A tyrosine projecting from a helix, with a histidine and several nonpolar side chains for neighbors, marks the site studied here on a protein-tyrosine-phosphatase from Vibrionales. The binder is a nanobody whose three loops, CDR1, CDR2 and CDR3, all reach the target. None of these designs has been made or tested, so every structure and outcome is a computed prediction.

Target sequence: MDNKRRSILIVCMGNICRSPLAEAVLRQKAQQCGIDLTVESAGTVNFQVGKAPDPKAVFVANQRGLVMSGMRARQICVEDFEKFDFIFASDKANLADLVDICPAEYRYKLSLFLAHSHIGVTEIPDPYQGNVRKFEQVLELIDSGAQDIIEYISKYDQFKESEMRLCVTT

Starting nanobody: EVQLVESGGGLVQPGGSLTLSCAASGSIYGINLMAWYRQAPGKKRELVAGILNGEITKYMDSVKGRFTISRDNAKNSVYLQMNSLRAEDTAVYYCAARRGWSGDFDYWGQGTLVTVSS

Numbering runs sequentially along each chain and follows no antibody scheme. Every change is made in the binder, and the starting nanobody is the first running best.

## Trial 1: Two leucines

Binder Leu33 in CDR1 and Leu52 in CDR2 both rest against target Phe159. Would changing leucine 33 to tyrosine and leucine 52 to valine disrupt binding?

Yes, predicted binding is severely disrupted, and the starting design stays. No reliable bound arrangement emerges, so there are no contacts to explain the loss.

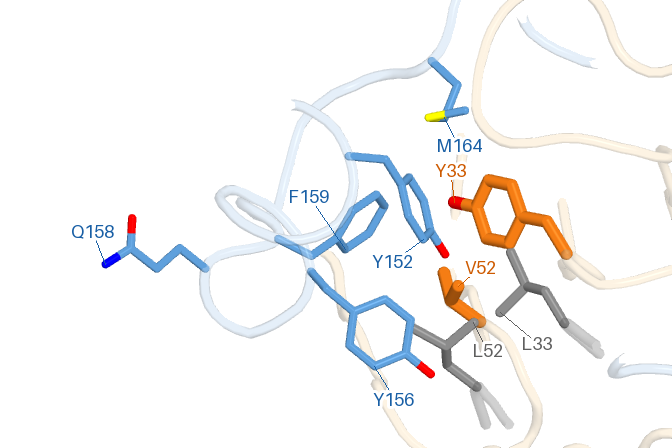
Leucine 52 to valine and leucine 33 to tyrosine, with old side chains gray, new ones orange, and target residues including Tyr156 and Phe159 blue. Here and below, any dashes link polar atoms that lie close in one sampled model; the text goes by what most predictions agree on, which may be fewer bonds.

## Trial 2: Positions 50 and 52

Binder Gly50 only grazes target Phe159, the ring that binder Leu52 leans on. Does changing glycine 50 to valine and leucine 52 to histidine bring about stronger binding?

No, modelled binding weakens, and both changes are dropped. Val50 finds no lasting contact, while His52 still meets Phe159 and binder Ile56 gains target Lys160. Histidine may suit the ring less well, or valine may crowd the binder's own structure.

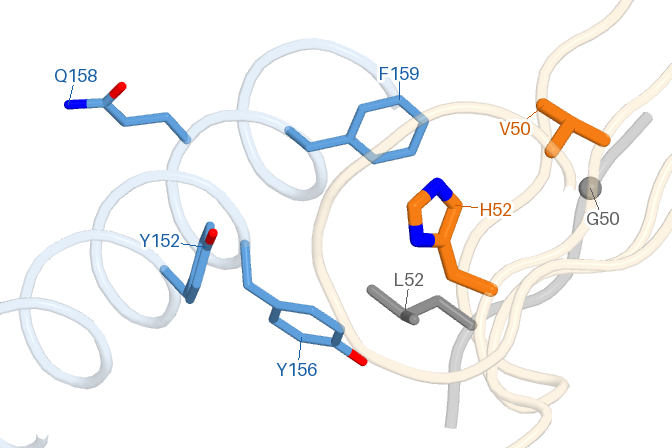
Leucine 52 to histidine and glycine 50 to valine, near target Tyr156 and Phe159.

## Trial 3: Positions 55, 100 and 101

Binder Glu55 in CDR2 forms salt bridges with target Lys4 and Arg6. In CDR3, Gly100 brushes target His116, and Trp101 nestles among target Phe88, His116, Asp148, Ile149 and Tyr152. Which direction does binding move on changing glutamate 55 to glycine, glycine 100 to proline and tryptophan 101 to phenylalanine?

Downward, by prediction, so none is kept. The binder shifts, the salt bridges vanish, and Pro100 meets target Tyr152. Phe101 lies against target His116, Glu151, Tyr152 and Lys155, leaving Phe88 and Ile149. Losing that nonpolar pocket plausibly contributes.

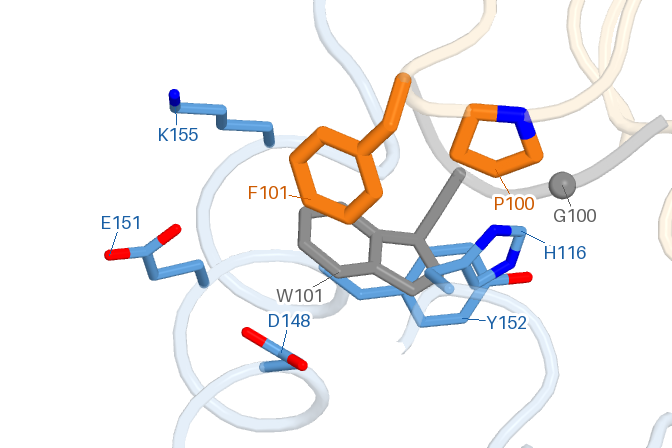
Tryptophan 101 to phenylalanine and glycine 100 to proline, near target His116 and Tyr152, with the old binder overlaid on the new pose.

## Trial 4: Positions 98 and 103

In CDR3, Arg98 hardly reaches target Tyr152, and Gly103 has no consistent partner. Does changing arginine 98 to lysine and glycine 103 to tryptophan make the nanobody bind more tightly or more loosely?

More tightly, in the model, and this becomes the running best. Lys98 remains peripheral, but Trp103 spreads over target Tyr152, Lys155, Tyr156 and Phe159. Binder Trp101 also gains target Leu114 and a hydrogen bond to the target's Leu112 backbone. The added aromatic surface is the likelier cause, though neither change is tried alone.

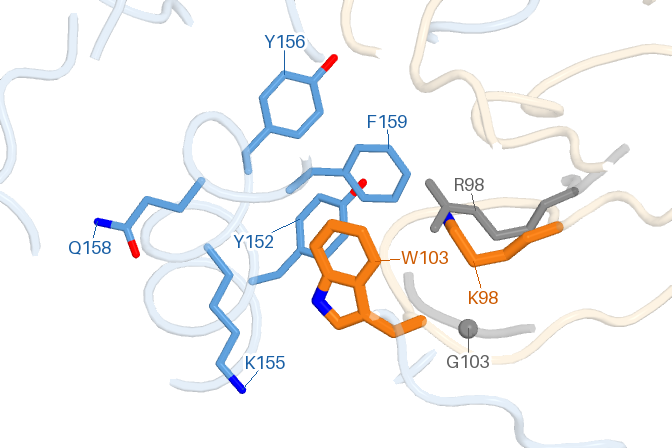
Glycine 103 to tryptophan and arginine 98 to lysine, near target Tyr152, Lys155 and Phe159.

## Trial 5: Positions 31 and 105

Binder Ile31 in CDR1 skims target Tyr108, and Phe105 in CDR3 touches target Met164. Should I expect changing isoleucine 31 to proline and phenylalanine 105 to tyrosine to boost binding?

No, expect a steep decline; the pair is discarded. Tyr105 meets target Val168 instead, and the backbone hydrogen bond between binder Gly30 and target Arg107 disappears. Proline restricts backbone shape and may bend CDR1 away from that bond.

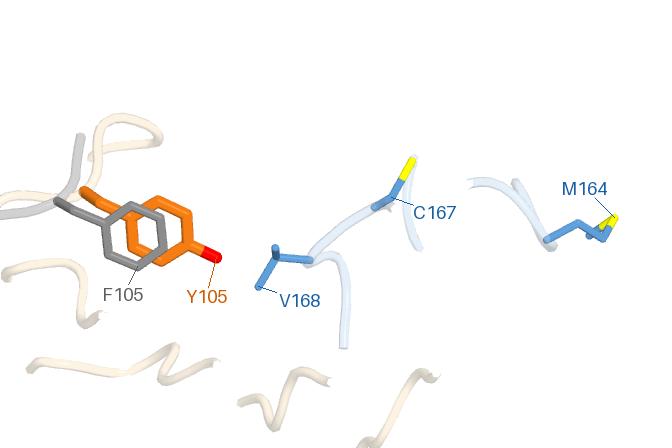
Phenylalanine 105 to tyrosine, near target Met164, Cys167 and Val168.

## Trial 6: Positions 33 and 52

Binder Leu33 now contacts target Phe159 and Met164, and binder Leu52 contacts target Tyr156 and Phe159. Is changing leucine 33 to valine and leucine 52 to arginine deleterious to binding?

No, it is predicted to be advantageous, and both changes carry forward. The binder repositions, leaving Val33 without a steady partner. Arg52 retains both aromatic neighbors and adds a salt bridge to target Asp157, despite lying near the positive target Arg6. Its long stem probably stands in for leucine while its tip reaches an acid.

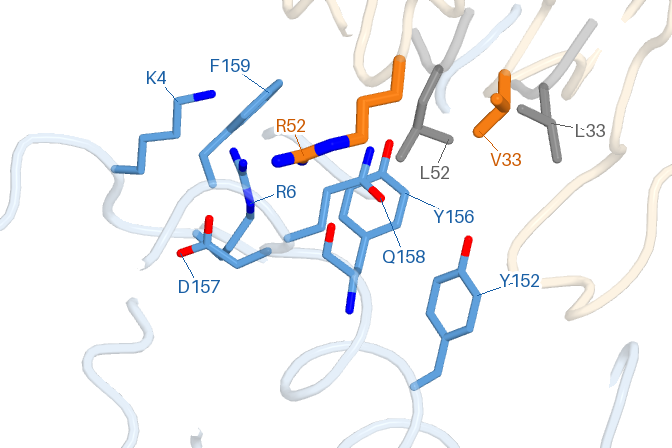
Leucine 52 to arginine and leucine 33 to valine, near target Arg6, Tyr156, Asp157 and Phe159.

## Trial 7: Either side of Trp101

Binder Gly100 lightly touches target Ser111, His116 and Tyr152. Binder Ser102 sits against that histidine and hydrogen-bonds to it through the backbone. Would changing glycine 100 to leucine and serine 102 to asparagine disrupt binding?

Yes, computed binding falls sharply, and neither is retained. Leu100 presses against target Phe86, Ser111 and Tyr152, but the binder moves and Asn102 scarcely reaches His116. Binder Arg99 also loses its bond to that histidine. This turn may need small residues to sit close.

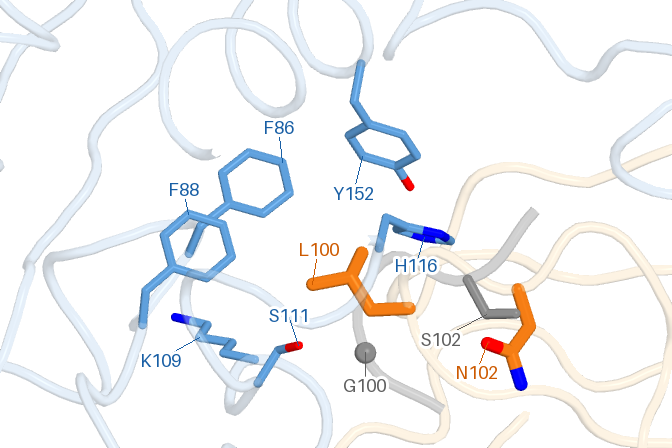
Glycine 100 to leucine and serine 102 to asparagine, near target Phe86, His116 and Tyr152.

## Trial 8: Two tryptophans

Binder Trp101 fills its pocket and hydrogen-bonds to the backbone of target Leu112 and Phe113, while binder Trp103 covers target Glu151, Tyr152 and Lys155. Does changing tryptophan 101 to phenylalanine and tryptophan 103 to glycine bring about stronger binding?

No, predicted binding weakens greatly, and both tryptophans stay. In a shifted pose, Phe101 keeps only target Phe88, His116 and Tyr152, and Gly103 holds nothing steadily. Phenylalanine lacks tryptophan's ring NH, so the loss probably reflects both missing hydrogen bonds and less buried surface.

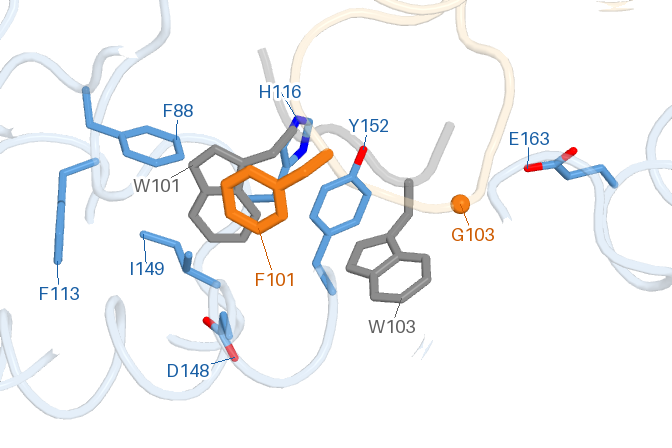
Tryptophan 101 to phenylalanine and tryptophan 103 to glycine, near target Phe88, His116 and Tyr152.

## Trial 9: Positions 102 and 103

Binder Ser102 holds target His116, and binder Trp103 lies along the target helix bearing Tyr152. Which direction does binding move on changing serine 102 to asparagine and tryptophan 103 to glycine?

Far downward, in the model, so the running best stands. The binder shifts, and both new residues merely brush the region around target Glu163. Binder Trp101 loses its bond to target Leu112, suggesting that its neighbors help seat it.

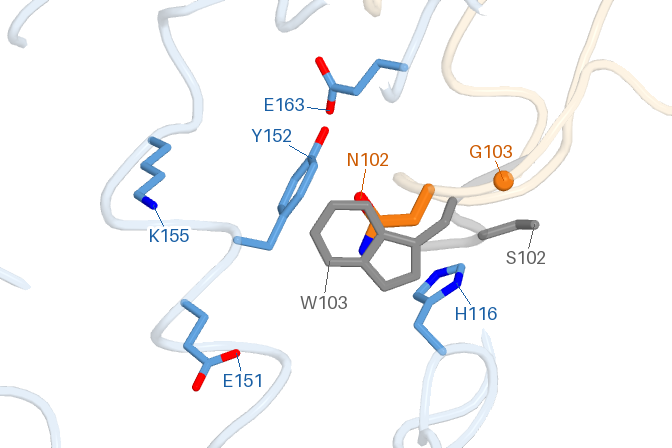
Tryptophan 103 to glycine and serine 102 to asparagine, near target His116, Tyr152 and Glu163.

## Trial 10: Positions 30, 32 and 57

Binder Gly30 bonds backbone to backbone with target Arg107, binder Asn32 grazes target Asp85, Phe86 and Tyr108, and Thr57 in CDR2 has no regular contact. Does changing glycine 30 to methionine, asparagine 32 to valine and threonine 57 to isoleucine make binding tighter or looser?

Much looser, by prediction, and all are dropped. The model settles on no trustworthy pose, so contacts cannot identify the cause. One possibility is that CDR1 needs glycine's flexibility at position 30.

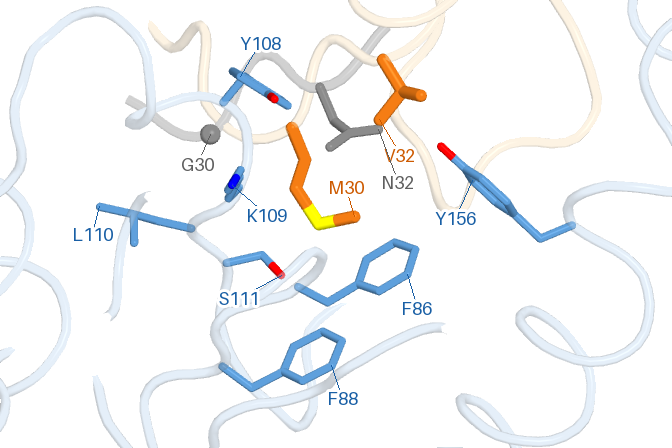
Glycine 30 to methionine and asparagine 32 to valine, near target Phe86, Tyr108 and Leu110.

## Trial 11: Positions 32 and 101

Binder Asn32 sits loosely by target Tyr108, while binder Trp101 reaches the backbone of target Leu112 and Phe113. Should I expect changing asparagine 32 to serine and tryptophan 101 to tyrosine to boost binding?

No, expect a decline; neither is adopted. Ser32 makes only faint contacts. Tyr101 stays in the pocket and bonds to the backbone of target Phe113 and His116, but loses target Leu112, Ser117 and Asp148. A single ring seems to fill this space less completely, even with a hydrogen bond donor.

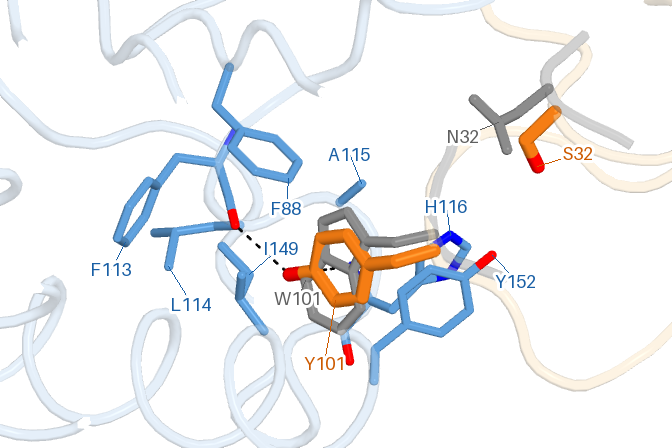
Tryptophan 101 to tyrosine and asparagine 32 to serine, near target Phe88, Phe113 and His116.

## Trial 12: Positions 53, 55 and 99

Binder Asn53 and Arg99 make backbone hydrogen bonds to target Tyr108 and His116, respectively, while binder Glu55 now lacks a steady partner. Is changing asparagine 53 to leucine, glutamate 55 to lysine and arginine 99 to glutamine deleterious to binding?

No, it is computed to be advantageous, and this becomes the running best. Both backbone bonds survive, and Leu53 adds contact with target Arg6 and Phe86. In CDR1, Tyr29 gains target Leu110 and Asn32 bonds to the target's Tyr108 backbone. Better nonpolar packing may outweigh placing Lys55 near the like-charged target Lys4, though individual contributions are unresolved.

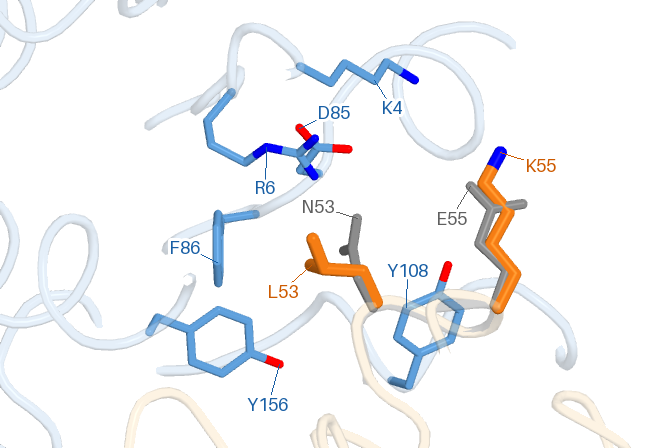
Asparagine 53 to leucine and glutamate 55 to lysine, near target Lys4, Arg6 and Phe86.

## Trial 13: Positions 100 and 102

Binder Gly100 still skims target Ser111, His116 and Tyr152, and binder Ser102 rests on the histidine. Would changing glycine 100 to leucine and serine 102 to glutamine disrupt binding?

Yes, a large loss is predicted, and the pair is rejected. Leu100 reaches target Phe86, Phe88 and Tyr152, and Gln102 keeps His116. However, the binder shifts, its Gly30 trades target Arg107 for Tyr108, and its Asn32 loses its hydrogen bond. As in trial 7, bulk here appears to unseat other loops.

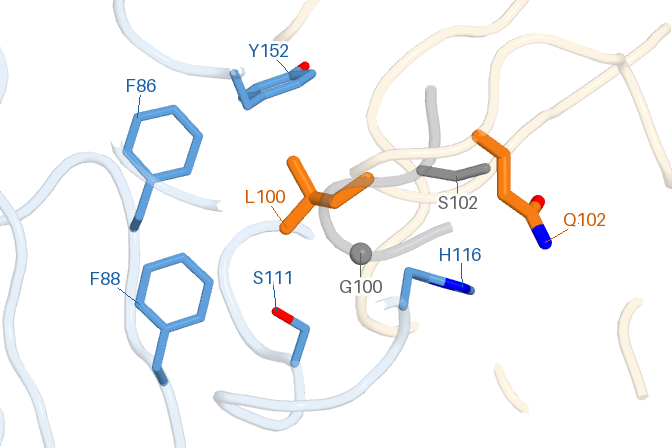
Glycine 100 to leucine and serine 102 to glutamine, near target Phe86, Phe88 and His116.

## Trial 14: Positions 55, 103 and 105

Binder Lys55 lies near target Lys4. In CDR3, Trp103 covers target Glu151, Tyr152 and Lys155, and Phe105 touches target Phe159. Does changing lysine 55 to tryptophan, tryptophan 103 to histidine and phenylalanine 105 to leucine bring about stronger binding?

No, modelled binding weakens, and none is kept. Trp55 meets target Asp2, but His103 retains only Tyr152, and Leu105 has no lasting contact. Reduced aromatic coverage probably costs more than relieving the charge repulsion gains.

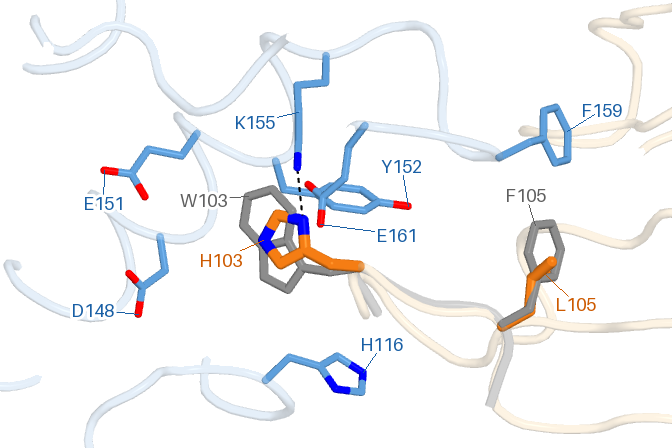
Tryptophan 103 to histidine and phenylalanine 105 to leucine, near target Tyr152, Lys155 and Phe159.

## Trial 15: Positions 52, 101 and 102

Binder Arg52 now pairs with target Asp2 while lying against target Tyr156 and Phe159. Binder Trp101 occupies its pocket, with Ser102 beside it on target His116. Which direction does binding move on changing arginine 52 to isoleucine, tryptophan 101 to phenylalanine and serine 102 to asparagine?

Steeply downward, by prediction, and all are discarded. In an altered pose, Ile52 keeps the aromatic contacts without a salt bridge, Phe101 touches only target Phe88, Ile149 and Tyr152, and Asn102 hardly engages. The lost polar interactions and packing likely add up.

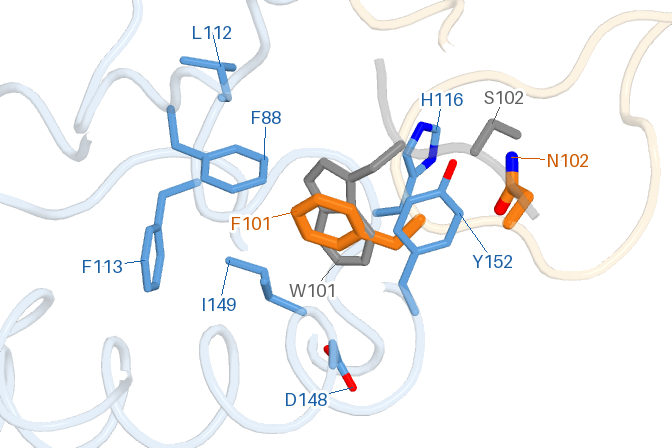
Tryptophan 101 to phenylalanine and serine 102 to asparagine, near target Phe88, His116 and Ile149.

## Trial 16: Positions 52 and 53

Binder Arg52 bridges to target Asp2, and binder Leu53 leans on target Arg6 and Phe86. Does returning arginine 52 to leucine and leucine 53 to asparagine make the nanobody bind more tightly or more loosely?

More loosely, in the model, so the running best holds. Leu52 touches target Gln158 and Phe159, while Asn53 keeps only the backbone bond to target Tyr108. This suggests that the salt bridge, the leucine packing or both are useful.

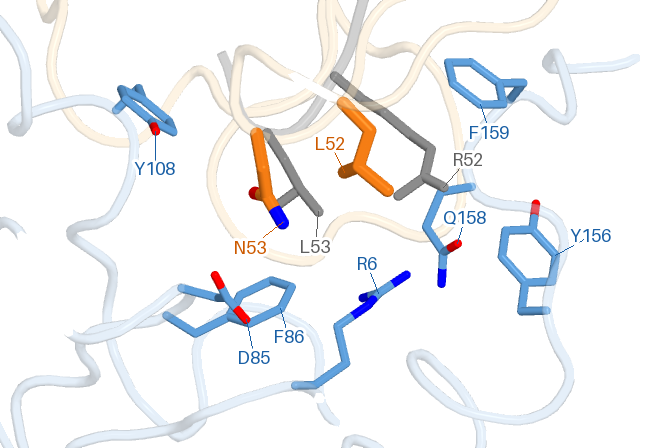
Arginine 52 to leucine and leucine 53 to asparagine, near target Arg6, Phe86 and Phe159.

## Trial 17: Positions 29 and 53

Binder Tyr29 lies on target Leu95, Val99 and Leu110, and binder Leu53 on target Arg6 and Phe86. Should I expect changing tyrosine 29 to tryptophan and leucine 53 to glycine to boost binding?

No, expect a decline; neither carries forward. Trp29 keeps tyrosine's partners and adds target Ser111, but Gly53 retains only its backbone bond. Binder Asn32 and Trp101 lose their bonds to target Tyr108 and Phe113, respectively. The missing leucine may be responsible, although the larger ring could also disturb the fit.

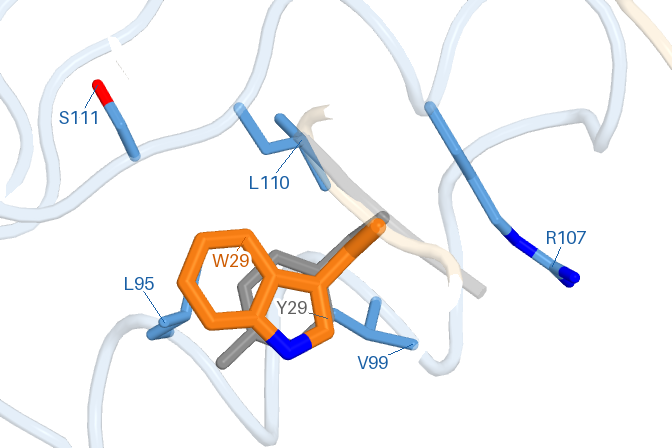
Tyrosine 29 to tryptophan, near target Leu95, Val99, Leu110 and Ser111.

## What the predictions favor

The overall best is the design from trial 12, which has a confidently modelled interface and is predicted to bind far better than the start. It carries Val33, Arg52, Leu53, Lys55, Lys98, Gln99 and Trp103.

Final nanobody: EVQLVESGGGLVQPGGSLTLSCAASGSIYGINVMAWYRQAPGKKRELVAGIRLGKITKYMDSVKGRFTISRDNAKNSVYLQMNSLRAEDTAVYYCAAKQGWSWDFDYWGQGTLVTVSS

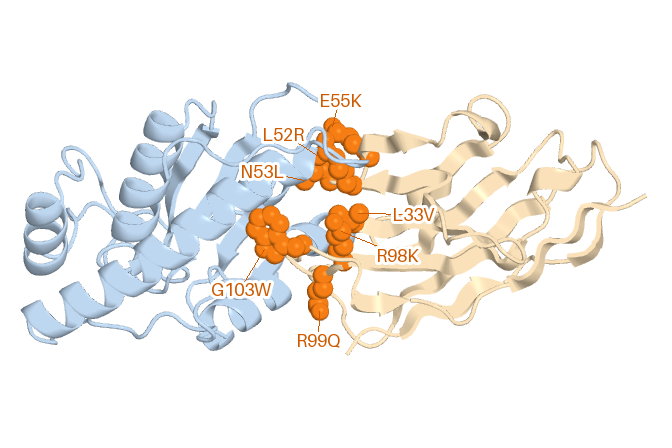
The whole final complex, with the target pale blue, the binder pale orange, and side chains that differ from the start as orange spheres.

Because the changes come in groups, preferences at single positions are inferences. In CDR3, the predictions favor tryptophan at 101, filling the pocket by target Phe88, His116, Ile149 and Tyr152 while bonding to the target backbone. They also favor a broad aromatic at 103 across target Tyr152 and Lys155, phenylalanine at 105, and small residues at 100 and 102.

In CDR2, they favor a long, positive side chain at 52, able to lie along target Tyr156 and Phe159 and reach an acid, and a nonpolar one at 53 against target Phe86. In CDR1, they favor keeping Tyr29 on its hydrophobic patch, with Gly30 and Asn32 bonding to the target backbone.

The changes to avoid, on these predictions, are smaller side chains at 101 or 103, added bulk at 100 and 102, and substitutions likely to stiffen or crowd the binder around Gly30.